# Fitting a nanobody to a PPM-type phosphatase

How does a binder grip a surface where hydrophobic side chains lie among charged groups and exposed loop backbone? Covering the oily parts can favor binding, but any polar group buried along the way gives up water and needs a new partner. This is the problem posed by a site on a PPM-type phosphatase domain-containing protein from Lactobacillaceae. The binder is a nanobody (VHH), and all structures and binding outcomes described here come from computation, not measurement.

Target sequence: MEVAANSVIGKQRISNEDYVGYFKNQQGALIAILADGVGGSNGGEIAASTTVDFIGQAFQNHHISSIIDTKAWLSKTISDVNNKIVEMGIKDESLSKMATTVVVALFFGNQYLLTHLGDSRCYLLRSSQLKQLTVDHSYINFLIEKGEVKDGENIDSNLQNVIVKGLGVSSDADVDISNIQFRPGDQLLLCSDGLTKMVSDETISKILNMRLSGKQKVDRLIDTANDNGGKDNISAILIDDLG

Starting nanobody: QVQLVESGGGLVQAGDSLRLSCAASGRNFSKYAMGWFRQALGKEREFVAVINWTGGSTYYTDSVKGRFTISRDNAKNTVYLQMNSLKPEDTAVYYCARLDFPAITGWELPQLYDYWGQGTQVTVSS

Folding the sequences together gives this model.
């Protein structure tokens, strides 16, 4: 199991409010965490880094005894960091508007737990085919889930970019946690929307299928996003050699 | 059932102040963000201000920044809009609204709000 991670400002930005990290517990199990911060006045950077560091440091002290207990631990840990971000915003008005997305992959044995809030994504490459494992928490997807809009229906462009879940935006940070078994040769990509808005799924799949190191793939993904405009912070974590 | 009832509107002169109140019924007022919107005659409903569930974060449309202040009292289930230095351009029906999900972006979009009051008229004479 190898990890490659990178996060860059992007050509059209002056600061980076994305944050990435990966951590091991005392059993040698891995967690990978990516957060895309929002909030202005450095609030997004603080929300994203607080999220990644809080979850990662808590994981370093977590002992995996069962899937059920670890799901409960992850859910509580995400709720706790949400409360911390909210409390920081209460104590410091300059941070009152901060929020972040989060995507987490937690590996143990032959499986991983996956959870997210927001529009940062996790992709699986298996048998040369790319599949998005997360469903973006966008307003459009919320309406599709409620049956108010059909999948593929055109919606006002102002609504297409609305993100309806994240950390720091409510007292509730309830998450769905998936348990997924991995196979030899699987690749798992965590990324912020700075990648996916600039690079198509077809191009992501093409790069992940190249005979390159994980670092070379991540760097190629980021370089392609910058070459296509670099309109946002660009972050990726690639986990390969899962089998 | 959630009901939102605005009050405090009226006829005032340019330069005057008004304070609007929005009383919310129902459970869990302190769980939700609250917004103020306005609609002038013949125009689309437009965003004025929003306040998050704790009261710690506020956003304003540019034309009211520095003049209007949104606040909330979670113990009284009430959100307020203090409107100072009123101009004839502020003449509109003012609506209180509740946002039922934790949006990171898009608070200015009326489509995100599930519950609306019936509105209170504010008229600013020159």
């Amino acid at each position: 199991m190898e990890v490659a991670a990178n996060s860059v400002i992007g050509k059209q930005r002056i600061s980076n409010e994305d944050y990435v990290g990966y951590f091991k517990n005392q059993q040698g199990a891995l967690i990978a965490i990516l957060a895309d911060g929002v909030g202005g006045s450095n609030g997004g950077e603080i929300a994203a880094s607080t999220t990644v560091d809080f979850i990662g440091q808590a994981f370093q002290n977590h002992h995996i005894s069962s899937i059920i207990d670890t799901k409960a631990w992850l859910s509580k840990t995400i709720s706790d960091v949400n409360n911390k971000i909210v409390e920081m915003g209460i104590k410091d008005e300059s941070l009152s508007k901060m929020a972040t997305t989060v995507v987490v992959a937690l590996f143990f044995g032959n499986q991983y737990l996956l959870t997210h809030l927001g529009d940062s994504r996790c992709y699986l490459l298996r048998s040369s085919q790319l599949k998005q494992l997360t469903v973006d928490h966008s307003y459009i997807n919320f309406l599709i889930e409620k049956g108010e809009v059909k999948d593929g229906e055109n919606i006002d462009s102002n609504l297409q970019n609305v993100i309806v879940k994240g950390l720091g935006v409510s007292s509730d940070a309830d998450v769905d946690i998936s348990n997924i078994q991995f196979r030899p040769g699987d690749q798992l990509l965590l990324c912020s929307d700075g990648l996916t808005k600039m690079v198509s799924d077809e191009t992501i799949s093409k790069i992940l299928n190249m005979r390159l190191s994980g670092k070379q793939k991540v760097d190629r993904l980021i370089d392609t996003a910058n070459d296509n405009g670099g309109k946002d912070n660009i972050s990726a974590i690639l986990i390969d050699d899962l089998g | 059932q959630v009901q939102l009832v605005e009050s405090g509107g009226g006829l005032v002169q340019a330069g005057d102040s008004l304070r609007l109140s929005c009383a919310a019924s129902g459970r869990n007022f302190s769980k939700y963000a609250m917004g103020w919107f306005r609609q002038a005659l013949g125009k689309e409903r437009e965003f004025v201000a929003v306040i998050n569930w704790t009261g710690g974060s506020t956003y304003y449309t540019d034309s009211v920044k520095g003049r209007f202040t949104i606040s909330r009292d979670n113990a009284k289930n009430t959100v307020y809009l203090q409107m100072n230095s009123l101009k004839p351009e502020d003449t509109a029906v003012y609506y209180c609204a509740r946002l039922d999900f934790p949006a990171i972006t898009g608070w200015e979009l009326p489509q995100l709000y599930d519950y609306w009051g019936q509105g209170t008229q504010v008229t600013v004479s020159s």

Residues are numbered sequentially along each chain, with no antibody numbering scheme. In the starting model, the nanobody's CDR2 loop lies against target residues including Val86, Ser96 and Lys97. Its CDR3 loop meets target Val38, the helical residues Tyr139 and Phe142, and much of the stretch from Asn158 to Ser170. Each trial makes a substitution in the baseline, meaning the best design so far.

## Trial 1: Pro102Arg

Pro102 in CDR3 rests against target Val169 and Ser170. What happens when a long, positively charged arginine takes its place?

Prediction: The variant ranks worse than the baseline. It has no reliable modelled pose, so its contacts cannot be read. Arginine may simply be too large for the space that proline occupies.

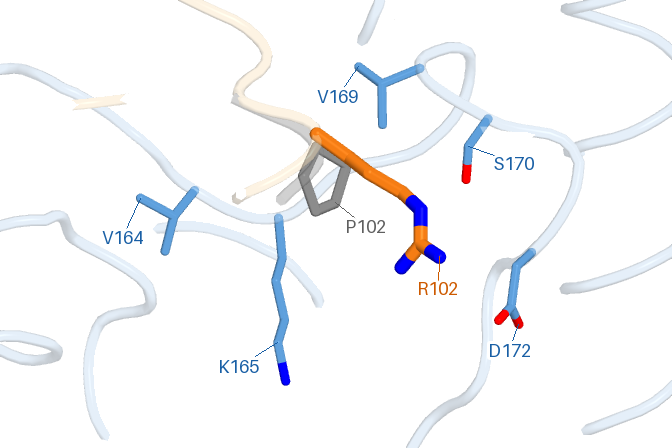
Pro102Arg near target Val164, Lys165, Val169, Ser170 and Asp172, with the old side chain in gray, the new one in orange and target residues in blue. These views use one predicted model apiece and draw its polar contacts as dashes; the text counts only contacts that most of the models share.

## Trial 2: Thr58Ser

Thr58 in CDR2 hydrogen-bonds through its backbone to target Lys97. Does it matter if the side chain loses its methyl group?

Prediction: Computed binding stays about level, and the baseline is kept. Ser58 only grazes Lys97, which suggests that neither the methyl nor this hydrogen bond is decisive.

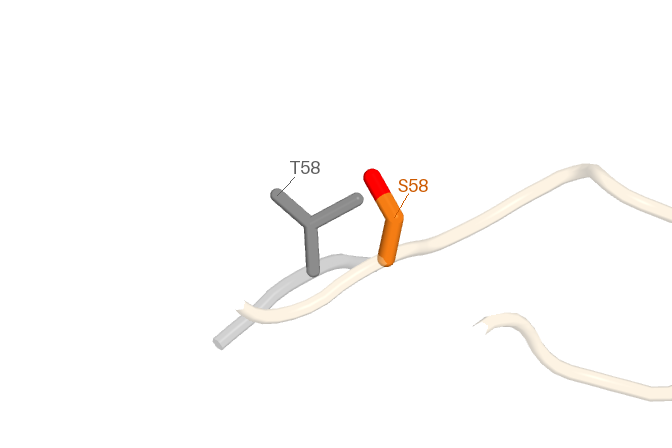
Thr58Ser, with no target residue close enough to be drawn.

## Trial 3: Ile104Pro

Ile104 in CDR3 packs against target Val38, Ile163, Lys165, Gly166 and Val169, and forms a backbone-to-backbone hydrogen bond with Ile163. How does proline fare here?

Prediction: Predicted binding is essentially unchanged, so isoleucine stays. Proline, which has no backbone NH, loses the hydrogen bond and the contacts with Val38 and Gly166, while binder Thr105 also loses its bond to Ile163. The remaining packing and a stiffer loop may compensate.

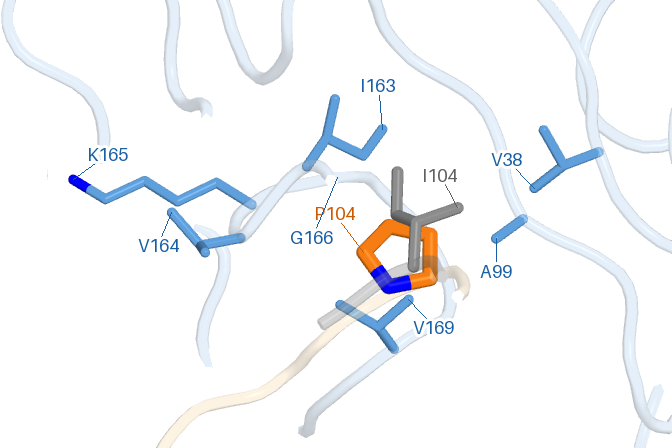
Ile104Pro among target Val38, Ala99, Ile163, Val164, Lys165, Gly166 and Val169.

## Trial 4: Thr105Asp

Thr105 in CDR3 hydrogen-bonds to the backbone of target Ile163. What is the effect of a negatively charged aspartate?

Prediction: The design ranks about the same and is not carried forward. Asp105 keeps the hydrogen bond, with small packing gains and losses nearby. Either polar side chain seems able to serve the target's backbone.

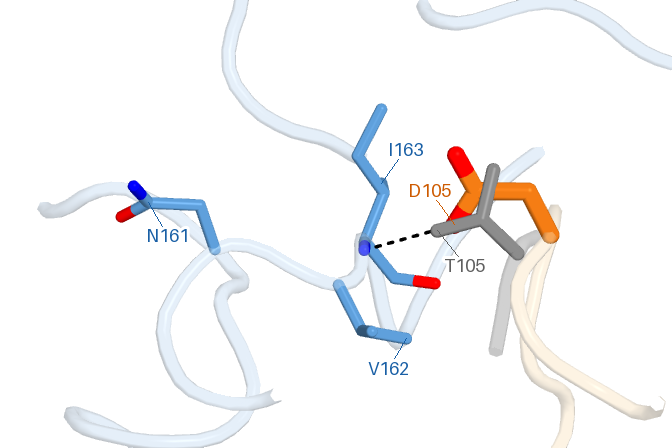
Thr105Asp beside target Asn161, Val162 and Ile163.

## Trial 5: Leu112His

Leu112 in CDR3 lies against target Tyr139 and Val162. How does a histidine ring compare?

Prediction: This substitution is expected to reduce affinity. No dependable pose emerges. A flat, polar ring is plausibly a poor match for a hydrophobic spot that accommodates branched leucine.

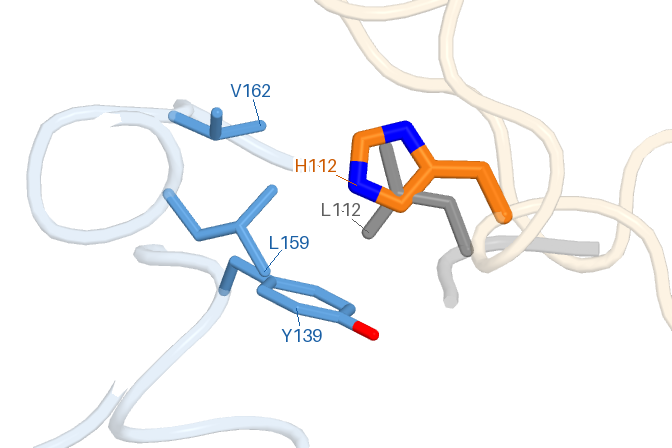
Leu112His near target Tyr139, Leu159 and Val162.

## Trial 6: Leu112Met

Methionine offers a nonpolar but unbranched alternative to Leu112. How does it do against the same target residues, Tyr139 and Val162?

Prediction: Computed binding goes down, and the pose is again uncertain. Since polar and nonpolar replacements both fall short, leucine's shape probably matters as well as its hydrophobicity.

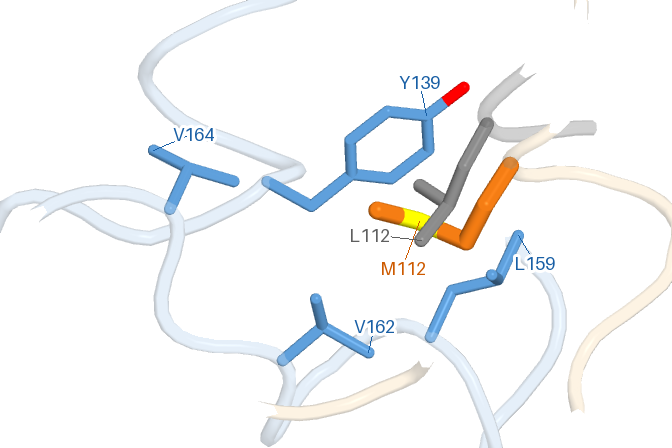
Leu112Met near target Tyr139, Leu159, Val162 and Val164.

## Trial 7: Pro102Ser

What if binder Pro102, which contacts target Val169 and Ser170, becomes a small, polar serine?

Prediction: The variant scores about level with the baseline, which keeps proline. Ser102 trades the packing for a hydrogen bond to Ser170, and binder Leu109 loses contact with target Leu159. Together with the arginine result, this suggests that compactness matters more than the ring itself.

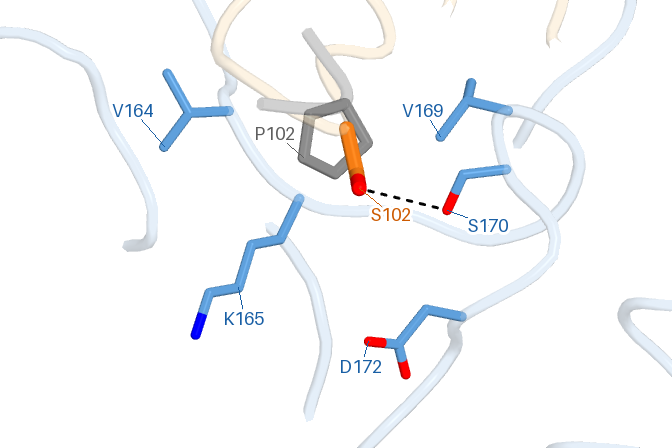
Pro102Ser near target Val164, Lys165, Val169, Ser170 and Asp172.

## Trial 8: Thr105Ile

Isoleucine is branched like threonine but has no hydroxyl. What follows when it replaces binder Thr105, the hydrogen-bond partner of the target's Ile163 backbone?

Prediction: The design scores below the baseline and cannot be placed with confidence. Threonine and aspartate both hydrogen-bond here, whereas isoleucine may cover polar backbone without satisfying it. The bond alone cannot be the explanation, since Ile104Pro loses it at no evident cost.

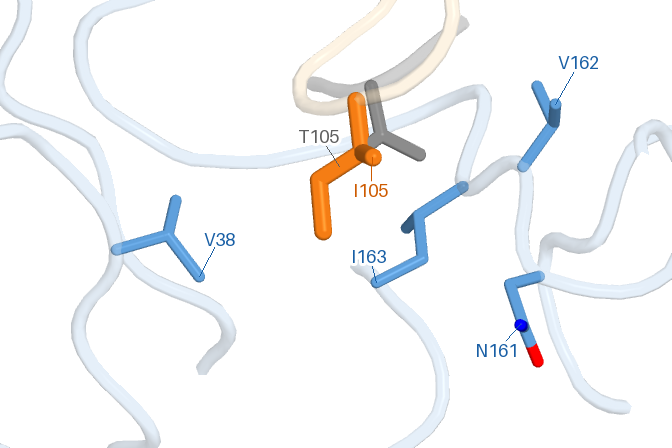
Thr105Ile near target Val38, Asn161, Val162 and Ile163.

## Trial 9: Phe101Asp

Phe101 in CDR3 sits against target Tyr139, Phe142 and Val164. What does a short, acidic side chain do in this position?

Prediction: Predicted binding is reduced, with no trustworthy pose. The likely cost is twofold: hydrophobic packing disappears, and a charge faces a largely nonpolar patch.

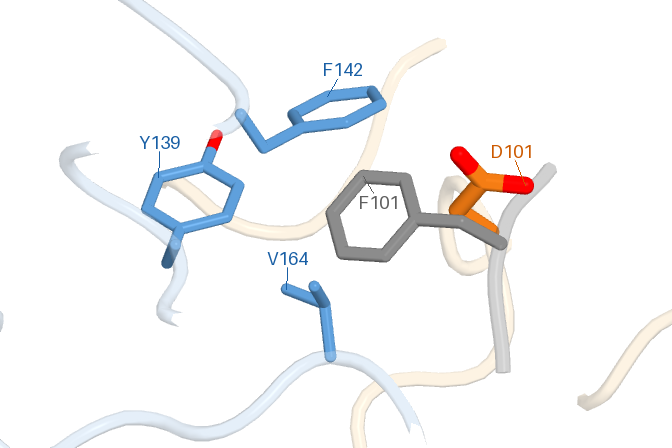
Phe101Asp facing target Tyr139, Phe142 and Val164.

## Trial 10: Ile104Met

Binder Ile104 occupies the space lined by target Val38, Ile163, Lys165, Gly166 and Val169. How does the longer, more flexible methionine compare?

Prediction: The variant ranks better and becomes the baseline. Met104 keeps those contacts and the backbone bond to Ile163, and also reaches the target strand residues Ala99, Thr100 and Thr101. It appears to fill room that isoleucine and proline leave unused.

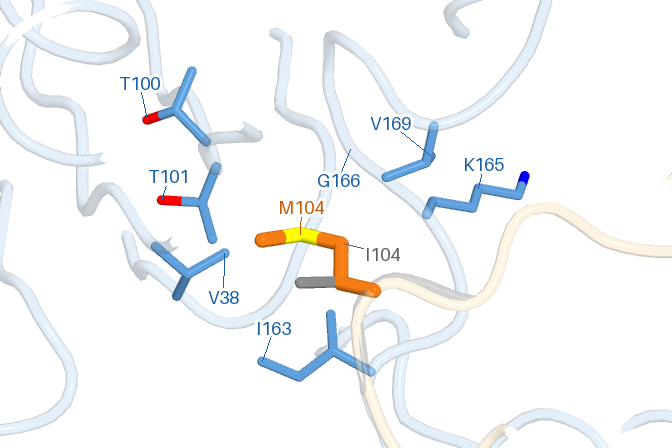
Ile104Met among target Val38, Thr100, Thr101, Ile163, Lys165, Gly166 and Val169.

## Trial 11: Ala103Val

Ala103 in CDR3 makes only glancing contact with target Ile163, Val164 and Val169. What difference does valine make?

Prediction: Computed binding goes up, and Val103 joins Met104 in the baseline. Valine adds a light touch on target Val162, while binder Gln111 loses its backbone hydrogen bond to Tyr139. These contacts do little to explain the gain, though extra nonpolar bulk or a steadier loop may contribute.

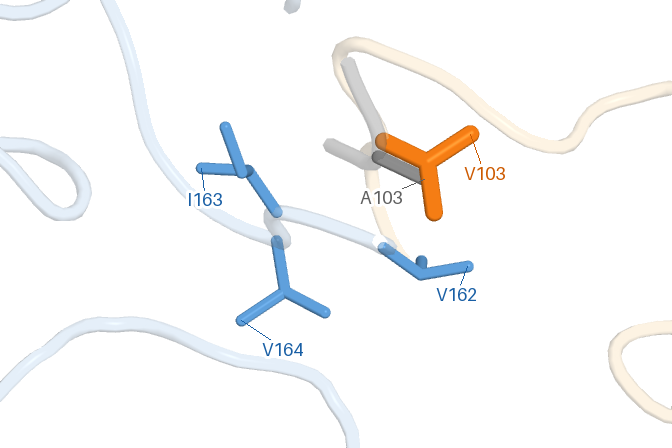
Ala103Val beside target Val162, Ile163 and Val164.

## Trial 12: Phe101Ile

Binder Phe101 presents an aromatic ring to target Tyr139, Phe142 and Val164. What happens with a smaller, aliphatic side chain?

Prediction: Isoleucine is expected to enhance affinity and is carried forward. It packs against the same residues, and in CDR2 the backbone bond from Gly56 to target Ser96, seen in the starting model, reappears. Read alongside the aspartate trial, this suggests that the patch wants hydrophobicity without needing a ring, and that isoleucine may sit more comfortably.

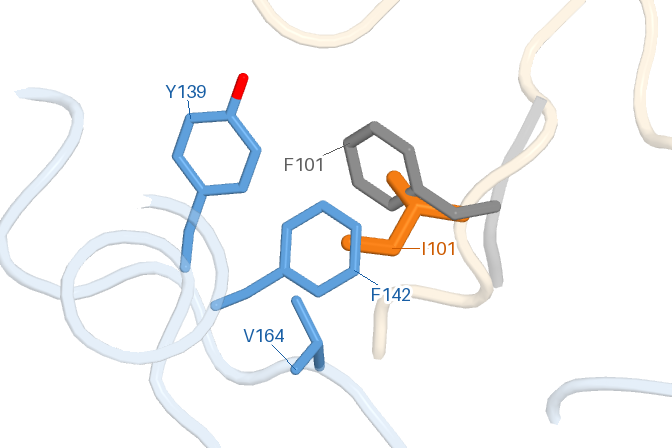
Phe101Ile facing target Tyr139, Phe142 and Val164.

## Trial 13: Leu109Phe

In the current baseline, Leu109 in CDR3 leans on target Asn158. How does the larger phenylalanine perform?

Prediction: The ranking hardly moves, so leucine remains. Phe109 extends its packing to target Leu159 and Val162. However, binder Thr105 loses its hydrogen bonds to the Asn161 and Ile163 backbone, and Gly56 loses its bond to Ser96. The gains and losses may cancel.

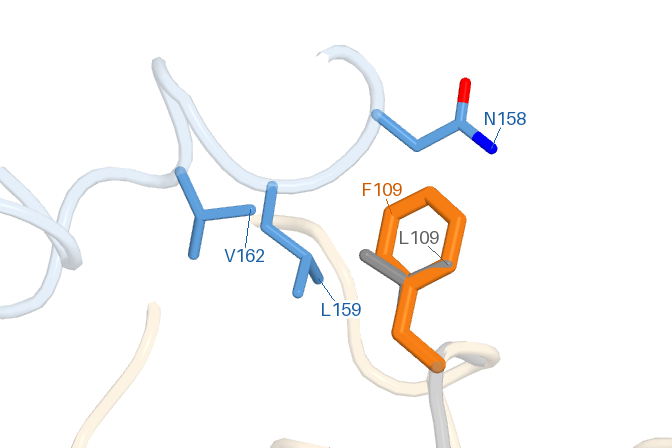
Leu109Phe near target Asn158, Leu159 and Val162.

## Trial 14: Gly56His

Gly56 in CDR2 has no side chain and meets target Ser96 through a backbone hydrogen bond. What comes of placing histidine here?

Prediction: The design scores above the baseline and replaces it. His56 preserves the bond to Ser96 and lays its ring against Ile90 in a target helix. Covering hydrophobic surface that glycine cannot reach is the likely benefit.

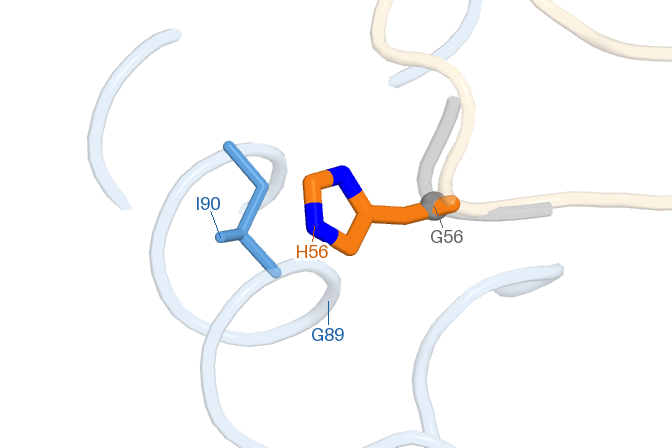
Gly56His beside target Gly89 and Ile90.

## Trial 15: Tyr59Ser

Tyr59 in CDR2 packs against target Lys97. What is the result of exchanging its ring for serine's short side chain?

Prediction: There is little change in computed binding, and the baseline retains tyrosine. Ser59 merely brushes Lys97. As in the Thr58Ser trial, contact with this flexible lysine seems to contribute little.

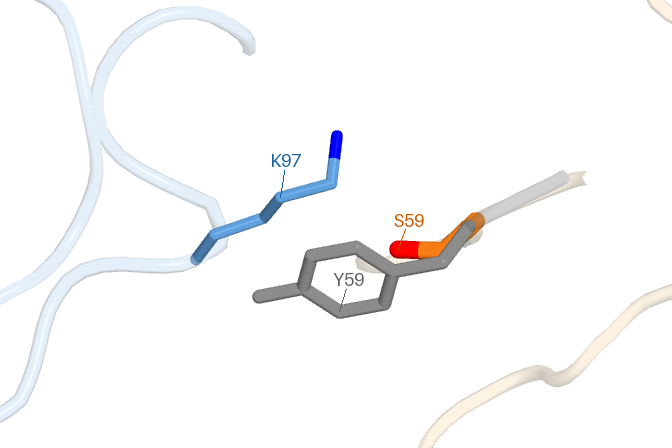
Tyr59Ser near target Lys97.

## Trial 16: Pro102Leu

Binder Pro102 now forms a backbone-to-backbone hydrogen bond with target Lys165, besides packing on Val169 and Ser170. How does leucine fare in this setting?

Prediction: The variant ranks worse, so proline is kept. Leu102 holds on to Ser170 but loses Val169 and the bond to Lys165. A new salt bridge from binder Asp100 to target Lys146 does not make up the difference. Like arginine, leucine is probably too bulky for a position that accepts proline or serine.

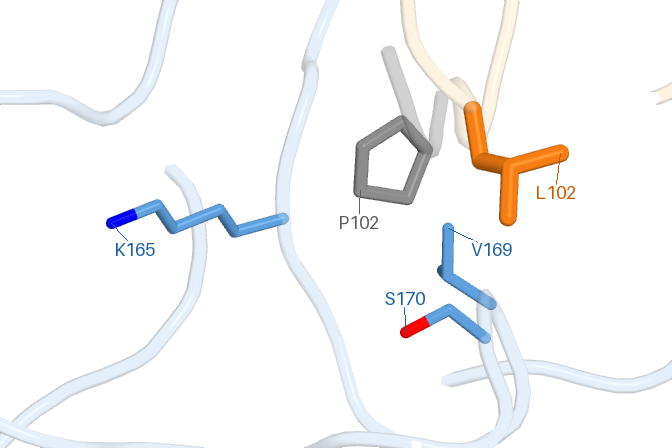
Pro102Leu near target Lys165, Val169 and Ser170.

## The resulting design

The best design is the baseline reached in trial 14, carrying Gly56His, Phe101Ile, Ala103Val and Ile104Met. Its predicted binding ranks far above that of the starting nanobody, and its interface is modelled with confidence.

Final nanobody: QVQLVESGGGLVQAGDSLRLSCAASGRNFSKYAMGWFRQALGKEREFVAVINWTGHSTYYTDSVKGRFTISRDNAKNTVYLQMNSLKPEDTAVYYCARLDIPVMTGWELPQLYDYWGQGTQVTVSS

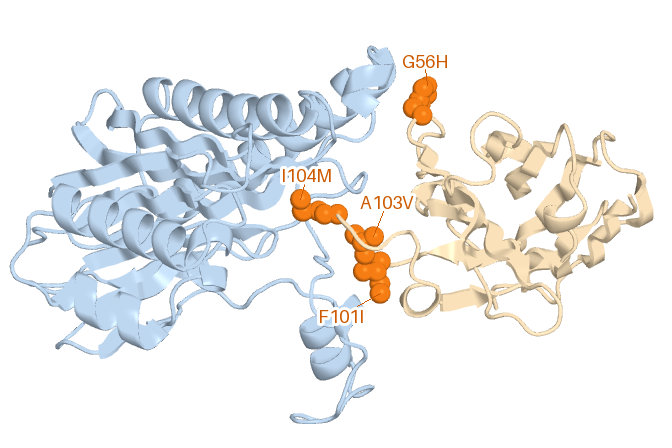
The whole final complex, with the target in pale blue, the nanobody in pale orange and the side chains that differ from the start as orange spheres.

## What this target wants from a binder

The predictions favor a closely fitted, hydrophobic CDR3. They prefer isoleucine at binder position 101 against target Tyr139, Phe142 and Val164, valine at 103 beside Val162, and methionine at 104 reaching toward Val38 and the Ala99 to Thr101 strand. Leucine is preferred at 112, against Tyr139 and Val162. Between these, they favor a compact residue at 102 and a polar one at 105 that can hydrogen-bond to the target's backbone.

In CDR2, the models favor histidine at 56, covering target Ile90 while keeping the backbone bond to Ser96. Binder Trp53 also packs against Val86 and Val169 to Ser171, though no trial tests its importance. Positions 58, 59 and 109 tolerate the replacements tried without a predicted gain.

The substitutions to avoid, by these predictions, are an acidic residue at 101, bulky side chains at 102, isoleucine at 105, and histidine or methionine at 112. Added hydrophobic bulk appears to help only where the target has room for it and the surrounding fit is preserved.